Student: How does an antibody grip a site where a few greasy side chains lie among charges and amides? That is the problem posed by the sulfur relay protein TusB/DsrH from Pasteurellaceae.

The target sequence is: MLYTLSKAQYDKQELTTLLAQLQPTDALLLWQDGVLQAVKNPQLFTNRENVVALAQDLQARNLTTTVKTISLEQAVKLTEAFYPQMSL

The starting antibody Fv is: VH: QVQLQQSGPRLVRPSQTLSLTCAISGDSITDDLAYWSWIRQSPSRGLEWLGRTYYDGGPKNDYAVSVKSRITVNPDTSRNQFTLQLNSVTPEDTALYYCARRPFIFVKKKSIYWGQGTLVTVSS VL: QSALTQPASVSGSPGQSITISCTGTSSVVRYGDLMTWYQQHPDKAPKVLLYYVNYRPSGVSSRFSGSKSGNTASLTISGLQAEDQADYHCSSSASLYQVVFGGGTKLTVL

Modelled complex:
Amino acid sequence: MLYTLSKAQYDKQELTTLLAQLQPTDALLLWQDGVLQAVKNPQLFTNRENVVALAQDLQARNLTTTVKTISLEQAVKLTEAFYPQMSL
Amino acid sequence: QVQLQQSGPRLVRPSQTLSLTCAISGDSITDDLAYWSWIRQSPSRGLEWLGRTYYDGGPKNDYAVSVKSRITVNPDTSRNQFTLQLNSVTPEDTALYYCARRPFIFVKKKSIYWGQGTLVTVSS
Amino acid sequence: QSALTQPASVSGSPGQSITISCTGTSSVVRYGDLMTWYQQHPDKAPKVLLYYVNYRPSGVSSRFSGSKSGNTASLTISGLQAEDQADYHCSSSASLYQVVFGGGTKLTVL
């Protein structure tokens, strides 16, 4: 499963629950306004194998993060490895 | 199957630069979701991560704080390899040096692989 | 001081189960999933046993398993065999852009 976060605001407890349920076959992509979660709550996402933020969306918002980032080209590869998608 | 083959000098004089090369087969240094790393091992310090190179739209590097001022890791896309340069070496840099691949993102088909190791001695 | 702490040595008899601990911070162990375990025989490169805390790559015996509780990750070897005598290392991301190894554990099979 590929989970995507696109919204600026999420309930922190919901994020914690999602992260606890991730399996090796799941990934979490923070993109669009969802990249704000990598700045608001970096400790939730930083030490995670399959949790990434889209670099171009951080750059567009002049944001930096401790969370792993990927290019758009790498995001395409992510969608090929993890499916189906679920937007949250 | 991914294979990592190391090469480089095994003896380096103090104050000089230690240089090693890791050649990659069965994978691409630029098109894979992976970290390409250097690790060393000594009796006094055990396994010590030194740094890595990877691609995120362009080449990126991360270096261990302990060696950050002396280390460079360079990818070579045309030869599908990456290098370690460690400047101003002392006898404390004597170690068994490894290159390694680690997935950037978990992918079942490609795992973690290590090179064969190169013992580098720093001595007069 | 290593950011990941392992016992220096562990011993067991053939057929027993043994556990090797790796203790770190809450961000690395409790809330992280980057824990990796390596086996290293003398004069050989480390070989991955587990990563993603408890994922076992193809070709690794099911006798090796991983878990975590609080700030401690554990490698368990069941049905101990003579060839399991080796050094065992844990590793994880310590912070953004930094990777650490535990001090290593020498396993002796009696």

Tutor: It has to cover nonpolar surface while giving polar groups partners to replace the water they lose. Every structure and binding verdict here is computed, not measured. Numbering runs sequentially along each chain, not by an antibody scheme. Antibody residues are marked heavy or light; unmarked ones are the target's. Each design is compared with the baseline, the best one so far.

Student: What does heavy D31N do to affinity?

Tutor: It reduces predicted affinity. In CDR-H1, heavy D31 makes a backbone hydrogen bond to target K77 but sits near the like-charged E73. Asparagine removes that repulsion, yet loses the bond and only grazes K77. Light-chain contacts around N47 to E49 also thin out.

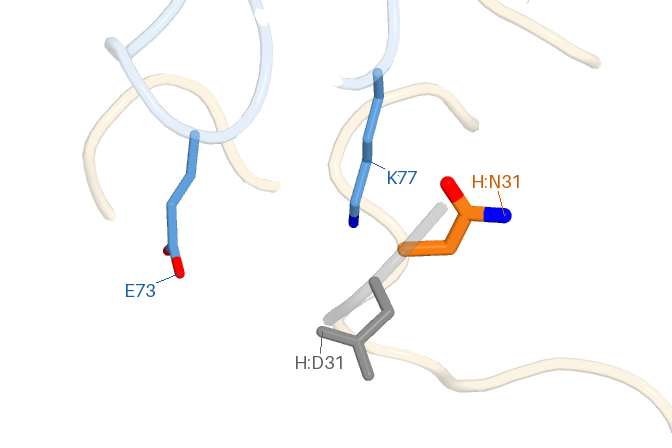
Heavy D31N is shown with the old side chain gray, the new one orange, and target E73 and K77 blue. Only one of the repeated predictions is pictured each time, with dashes for its possible hydrogen bonds; the text goes by what most predictions agree on, which may be fewer bonds.

Student: How does the light S27Y design bind compared with the baseline?

Tutor: More weakly, in the prediction. Both residues make a backbone hydrogen bond from CDR-L1 to N47, and the ring adds no contact of its own. Light Y52 even gains a bond to N50, so the contacts don't explain the decline.

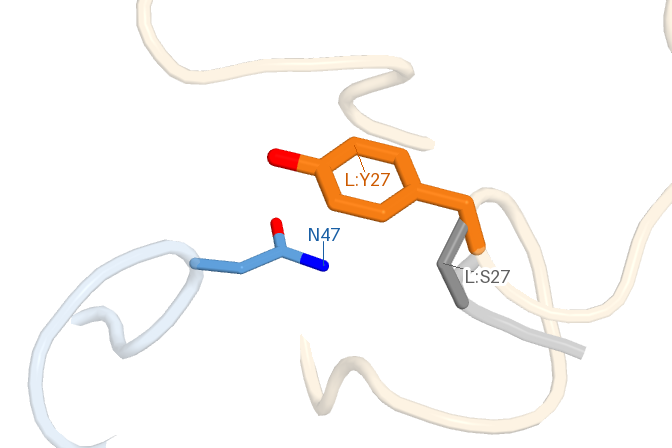
Light S27Y appears beside target N47, with the old binder laid onto the new pose.

Student: Would heavy F106P make a stronger or weaker candidate?

Tutor: A much weaker one, by prediction. Heavy F106, in CDR-H3, rests against P24 and E49 and makes a backbone hydrogen bond to N50. Proline merely brushes P24, T25 and F82. It lacks both the aromatic ring and a backbone NH, and either loss could matter.

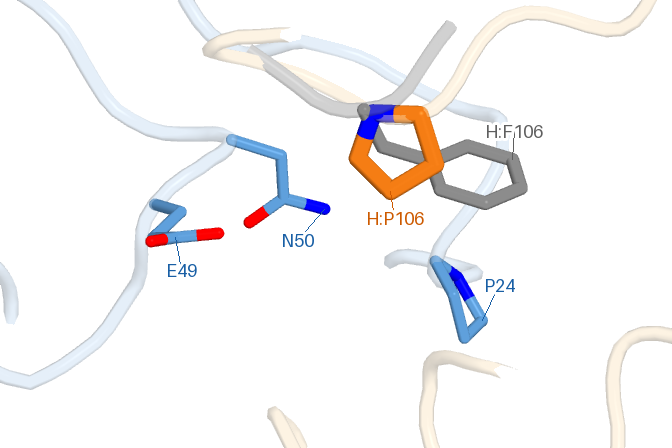
Heavy F106P is shown with target P24, E49 and N50.

Student: Does heavy Y55F with light S27K favour binding or disfavour it?

Tutor: The pair is predicted to disfavour it. Heavy position 55, in CDR-H2, keeps its backbone bond to Q74. Light K27 loses hold of N47, and light D33 loses its salt bridge to R48. That suggests trouble on the light side, though neither swap is isolated.

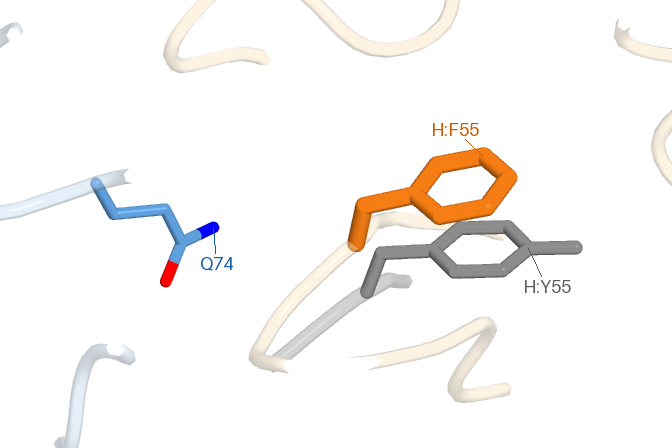
Heavy Y55F is shown beside target Q74.

Student: What do heavy F104P and heavy K108L together do to affinity?

Tutor: They sharply reduce expected affinity. In the baseline's CDR-H3, heavy F104 lies against K68 and I70 with a backbone bond to K68, while heavy K108 just reaches T25. The new design cannot be placed reliably. Proline may distort the loop, but that is only an inference.

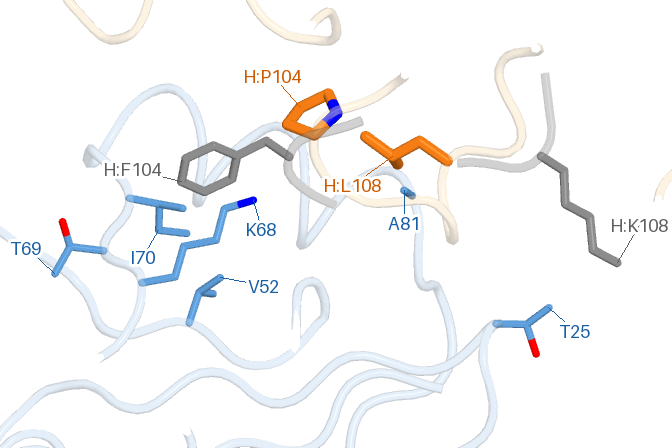
Heavy F104P and heavy K108L appear with target T25, V52, K68, T69, I70 and A81.

Student: How does light S93K compare with the baseline?

Tutor: It is predicted to bind far more tightly, and becomes the baseline. In CDR-L3, serine hardly reaches N47, whereas lysine lies against E49. A long, positive side chain plausibly suits that acid, although no salt bridge between them appears. Elsewhere, heavy D27 gains a salt bridge to K77 and heavy L33 reaches L78, while the backbone bonds of heavy D31 and heavy F104 go. The benefit may come partly from this wider resettling.

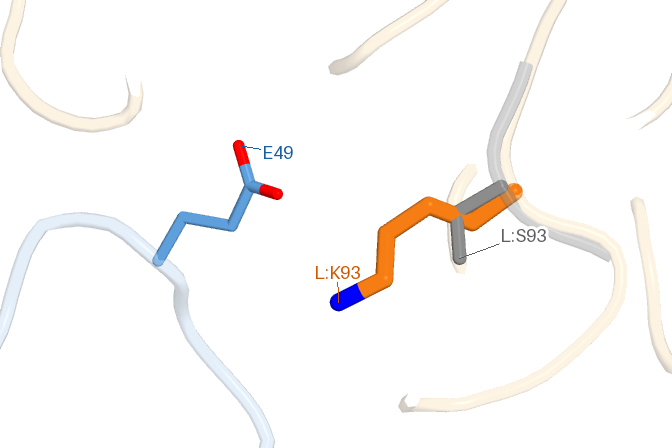
Light S93K appears beside target E49, with the old binder laid onto the new pose.

Student: On that baseline, would heavy D31N be stronger or weaker?

Tutor: Weaker again, the prediction says. The aspartate now rests against E73 and K77, while asparagine only skims Q74. Heavy D32 finds new contacts, but the bridge from heavy D27 to K77 disappears. In both backgrounds, the negative charge may help hold this loop near K77.

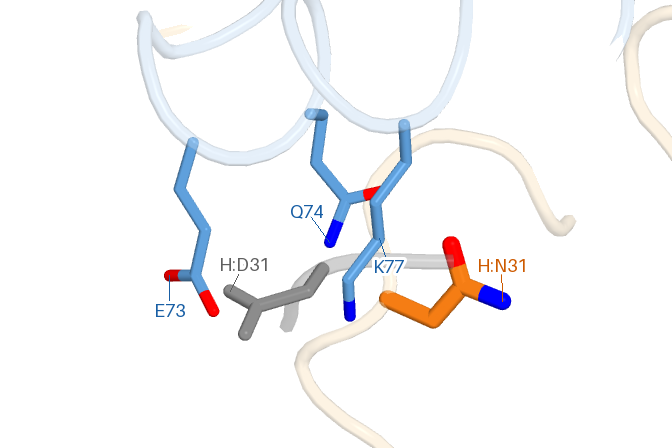
Heavy D31N is shown with target E73, Q74 and K77.

Student: Does heavy D56K favour binding or disfavour it?

Tutor: It disfavours modelled binding. This CDR-H2 position keeps its hydrogen bond to T69 but trades contact with I70 for Q74. Heavy L33 leaves Q74 and L78, and heavy D27 loses its salt bridge. The longer, oppositely charged side chain seems to disturb the neighbouring loop.

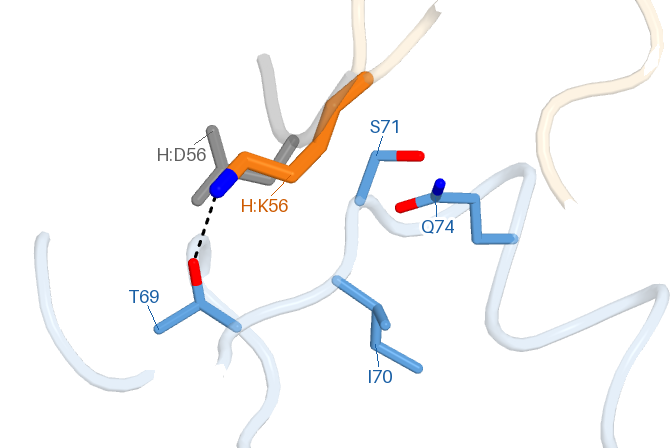
Heavy D56K appears with target T69, I70, S71 and Q74.

Student: What does light Y31Q do to affinity?

Tutor: It greatly lowers predicted affinity. The CDR-L1 tyrosine only grazes N47, and glutamine gains a backbone bond there. Heavy D32 loses its bond to Q74 and heavy D56 leaves I70, but other polar contacts form. The contacts don't account for so large a drop.

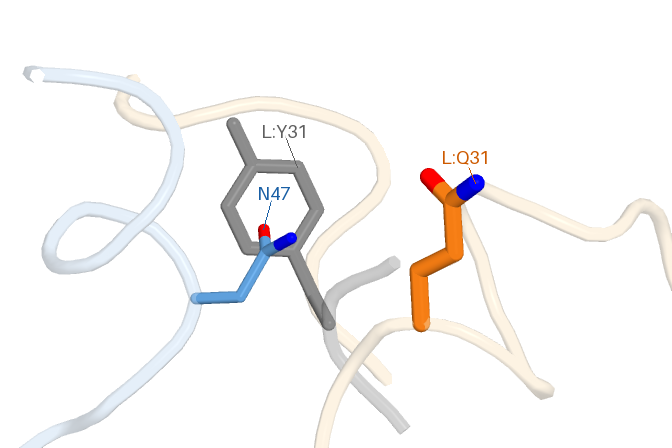
Light Y31Q appears beside target N47, with the old binder laid onto the new pose.

Student: How does a design with light Y52S and light K93V bind?

Tutor: More weakly than the baseline, as modelled. In CDR-L2, serine gives up the tyrosine's close fit against P24, while light V93 meets N47 instead of E49. The antibody shifts, and heavy L33 leaves L78. Losing the ring, the charge or both could be responsible.

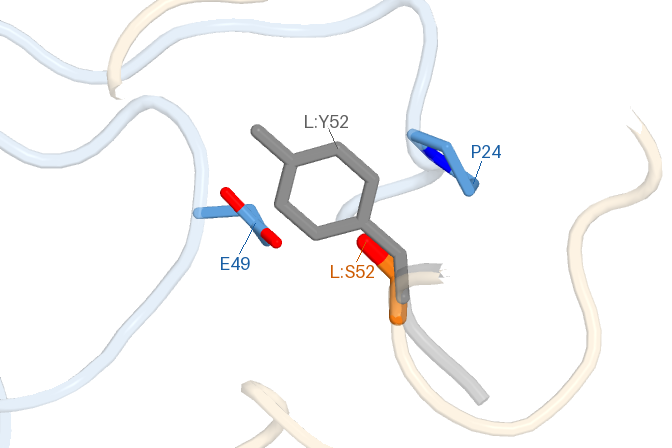
Light Y52S appears with target P24 and E49, with the old binder laid onto the new pose.

Student: Would heavy L33T be a stronger or weaker candidate?

Tutor: Far weaker, by prediction. Leucine reaches from CDR-H1 onto the helical Q74 and L78, whereas threonine scarcely meets K77. The pose moves, and heavy D56 loses its bond to T69. Threonine is probably too short and polar to cover that patch.

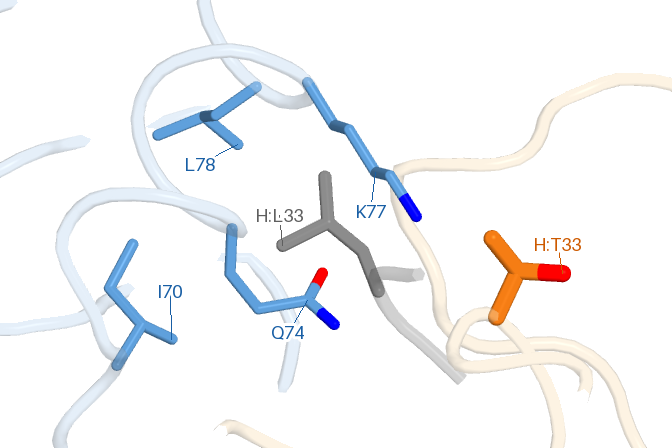
Heavy L33T is shown with target I70, Q74, K77 and L78.

Student: Does heavy D31N with heavy D56L favour binding or disfavour it?

Tutor: It strongly disfavours predicted binding. Heavy N31 only brushes E73, Q74 and K77. Heavy L56 lies against K68 and T69, but its side chain cannot hydrogen-bond to T69 as aspartate does. A new backbone bond from heavy G57 to T69 apparently doesn't compensate. Heavy D31N alone costs less, so the leucine probably adds to the damage.

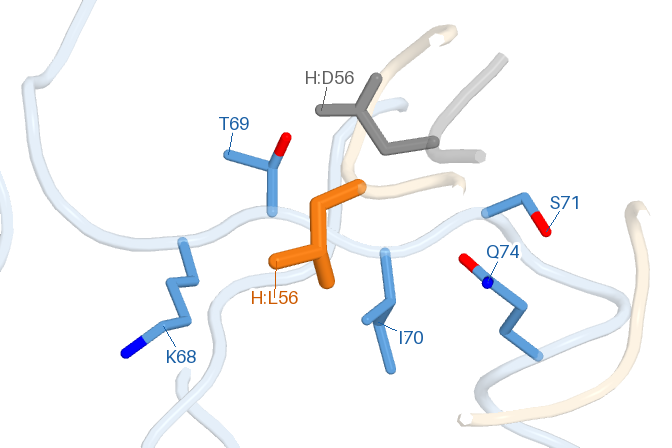
Heavy D56L appears with target K68, T69, I70, S71 and Q74.

Student: What does light L34N do to affinity?

Tutor: It cuts computed affinity sharply. Asparagine keeps this CDR-L1 position's contact with E49 and adds a hydrogen bond to the N47 backbone. However, the antibody shifts, and heavy L33 comes off Q74 and L78. The local bond may come at the price of packing elsewhere.

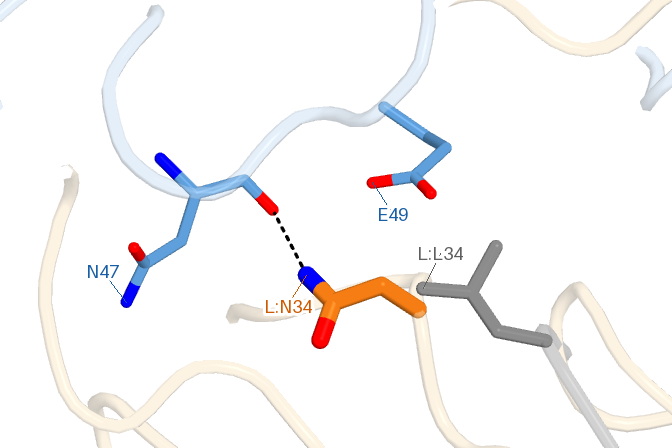
Light L34N is shown with target N47 and E49.

Student: How does heavy I105N compare with the baseline?

Tutor: It is expected to bind far more weakly. This CDR-H3 isoleucine nestles among A27, N50, L78 and F82, a mostly nonpolar group. The new design has no dependable placement, but burying an amide there would plausibly cost water bonds with little in return.

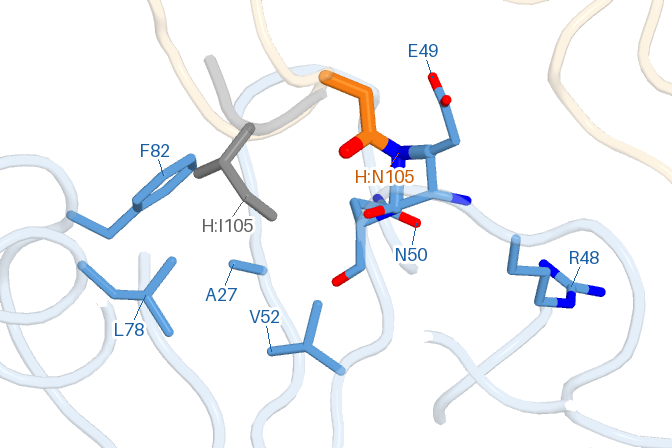
Heavy I105N appears with target residues including A27, N50, L78 and F82.

Student: Would heavy L33K with light D33T be stronger or weaker?

Tutor: Much weaker, in the prediction. In the baseline, heavy L33 covers Q74 and L78, and light D33 rests on P24. The new arrangement is too uncertain to read. Lysine may be unwelcome beside greasy L78 and positive K77, but the two swaps can't be separated.

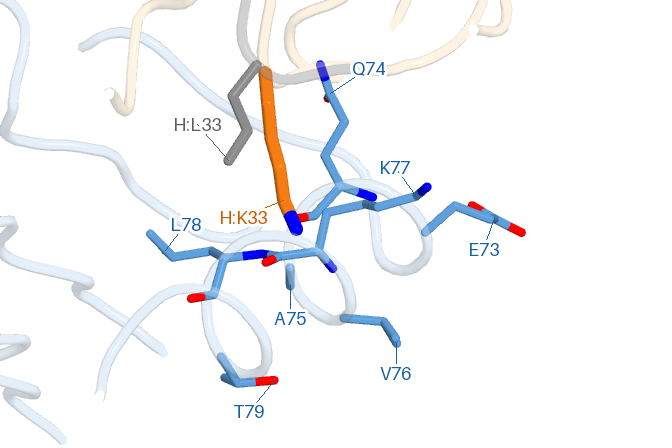
Heavy L33K, laid onto the earlier design's pose, appears with target E73 through T79.

Student: Does heavy Y55L with heavy V107R favour binding or disfavour it?

Tutor: It favours predicted binding, and both swaps join light S93K in the baseline. Heavy L55 keeps the backbone bond to Q74. In CDR-H3, valine touches only A81, while arginine lies along A81 and F82 and hydrogen-bonds to the A81 backbone. Its long stem and polar tip seem suited to that helical surface, though neither swap can take sole credit. Heavy F106 also gains a backbone bond with P24, while heavy D27 loses its salt bridge.

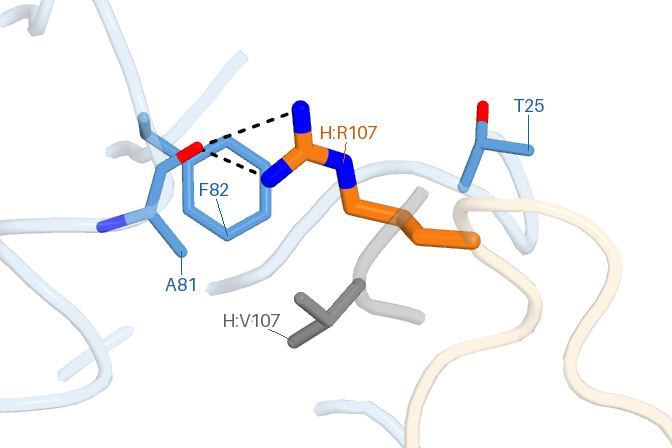
Heavy V107R is shown with target T25, A81 and F82.

Student: What do heavy L33Y and light K93Y do to affinity?

Tutor: Together they reduce modelled affinity. Heavy Y33 keeps contact with Q74 and L78 and bonds to their backbones, but loses leucine's contact with I70. Light Y93 bonds to E49, whereas the lysine in this baseline only grazes T46. Heavy R102 stops lying against E49, and light L96 leaves T66. With gains and losses mixed, the contacts offer no clear cause.

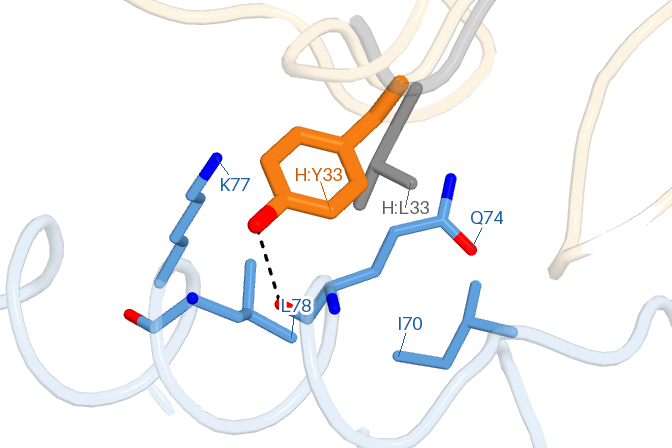
Heavy L33Y appears with target I70, Q74, K77 and L78.

Student: How does heavy R107S with light R30G bind compared with the baseline?

Tutor: Far more weakly, as predicted. Serine still meets F82 but loses both the packing and the hydrogen bond at A81. In CDR-L1, glycine gives up a faint contact with N47. The loss at A81 is a plausible cause, but glycine could also loosen its loop.

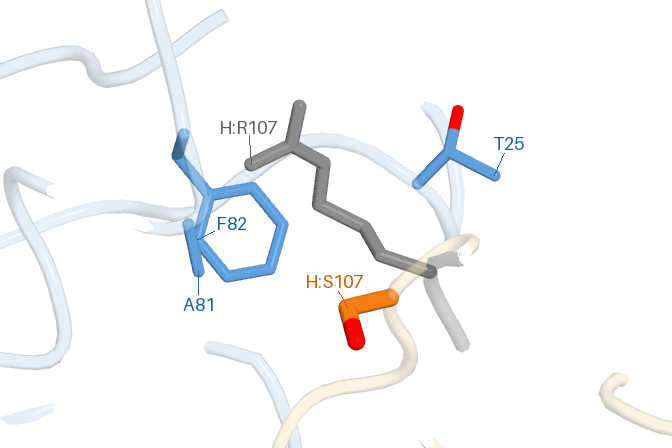
Heavy R107S is shown with target T25, A81 and F82.

Student: Which design comes out best overall?

Tutor: The one carrying light S93K, heavy Y55L and heavy V107R. It is predicted to bind far better than the start, and its interface is modelled with confidence.

Its sequence is: VH: QVQLQQSGPRLVRPSQTLSLTCAISGDSITDDLAYWSWIRQSPSRGLEWLGRTYLDGGPKNDYAVSVKSRITVNPDTSRNQFTLQLNSVTPEDTALYYCARRPFIFRKKKSIYWGQGTLVTVSS VL: QSALTQPASVSGSPGQSITISCTGTSSVVRYGDLMTWYQQHPDKAPKVLLYYVNYRPSGVSSRFSGSKSGNTASLTISGLQAEDQADYHCSSKASLYQVVFGGGTKLTVL

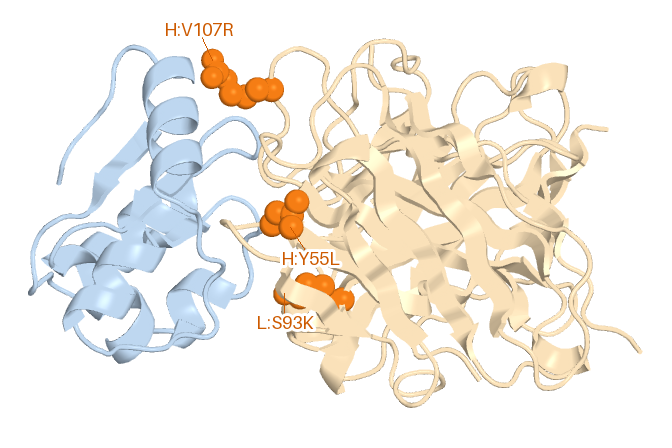
The whole final complex shows the target in pale blue and the binder in pale orange, with side chains that differ from the start as orange spheres.

Student: So what does this target want from a binder?

Tutor: The predictions favour a nonpolar centre: leucine at heavy 33 against I70, Q74 and L78, isoleucine at heavy 105 by A27 and N50, and phenylalanines at heavy 104 and 106 against K68 and P24. Light L34 covers N47 and E49, and light Y52 adds a ring against P24.

Around that centre, they favour aspartate at heavy 31 near K77 and at heavy 56 bonding to T69, while heavy R102 pairs with E49. Lysine at light 93 gives the clearest single gain, although its contact with E49 doesn't persist. Arginine at heavy 107, reaching A81 and F82, is favoured in company with leucine at heavy 55. Light Y31 is worth keeping despite its slight contact.

They argue against proline at heavy 104 or 106, small polar replacements for the contacting leucines and isoleucine, and removing either of those aspartates. They also caution against judging a swap by a new hydrogen bond, since several designs gain one and still lose predicted affinity.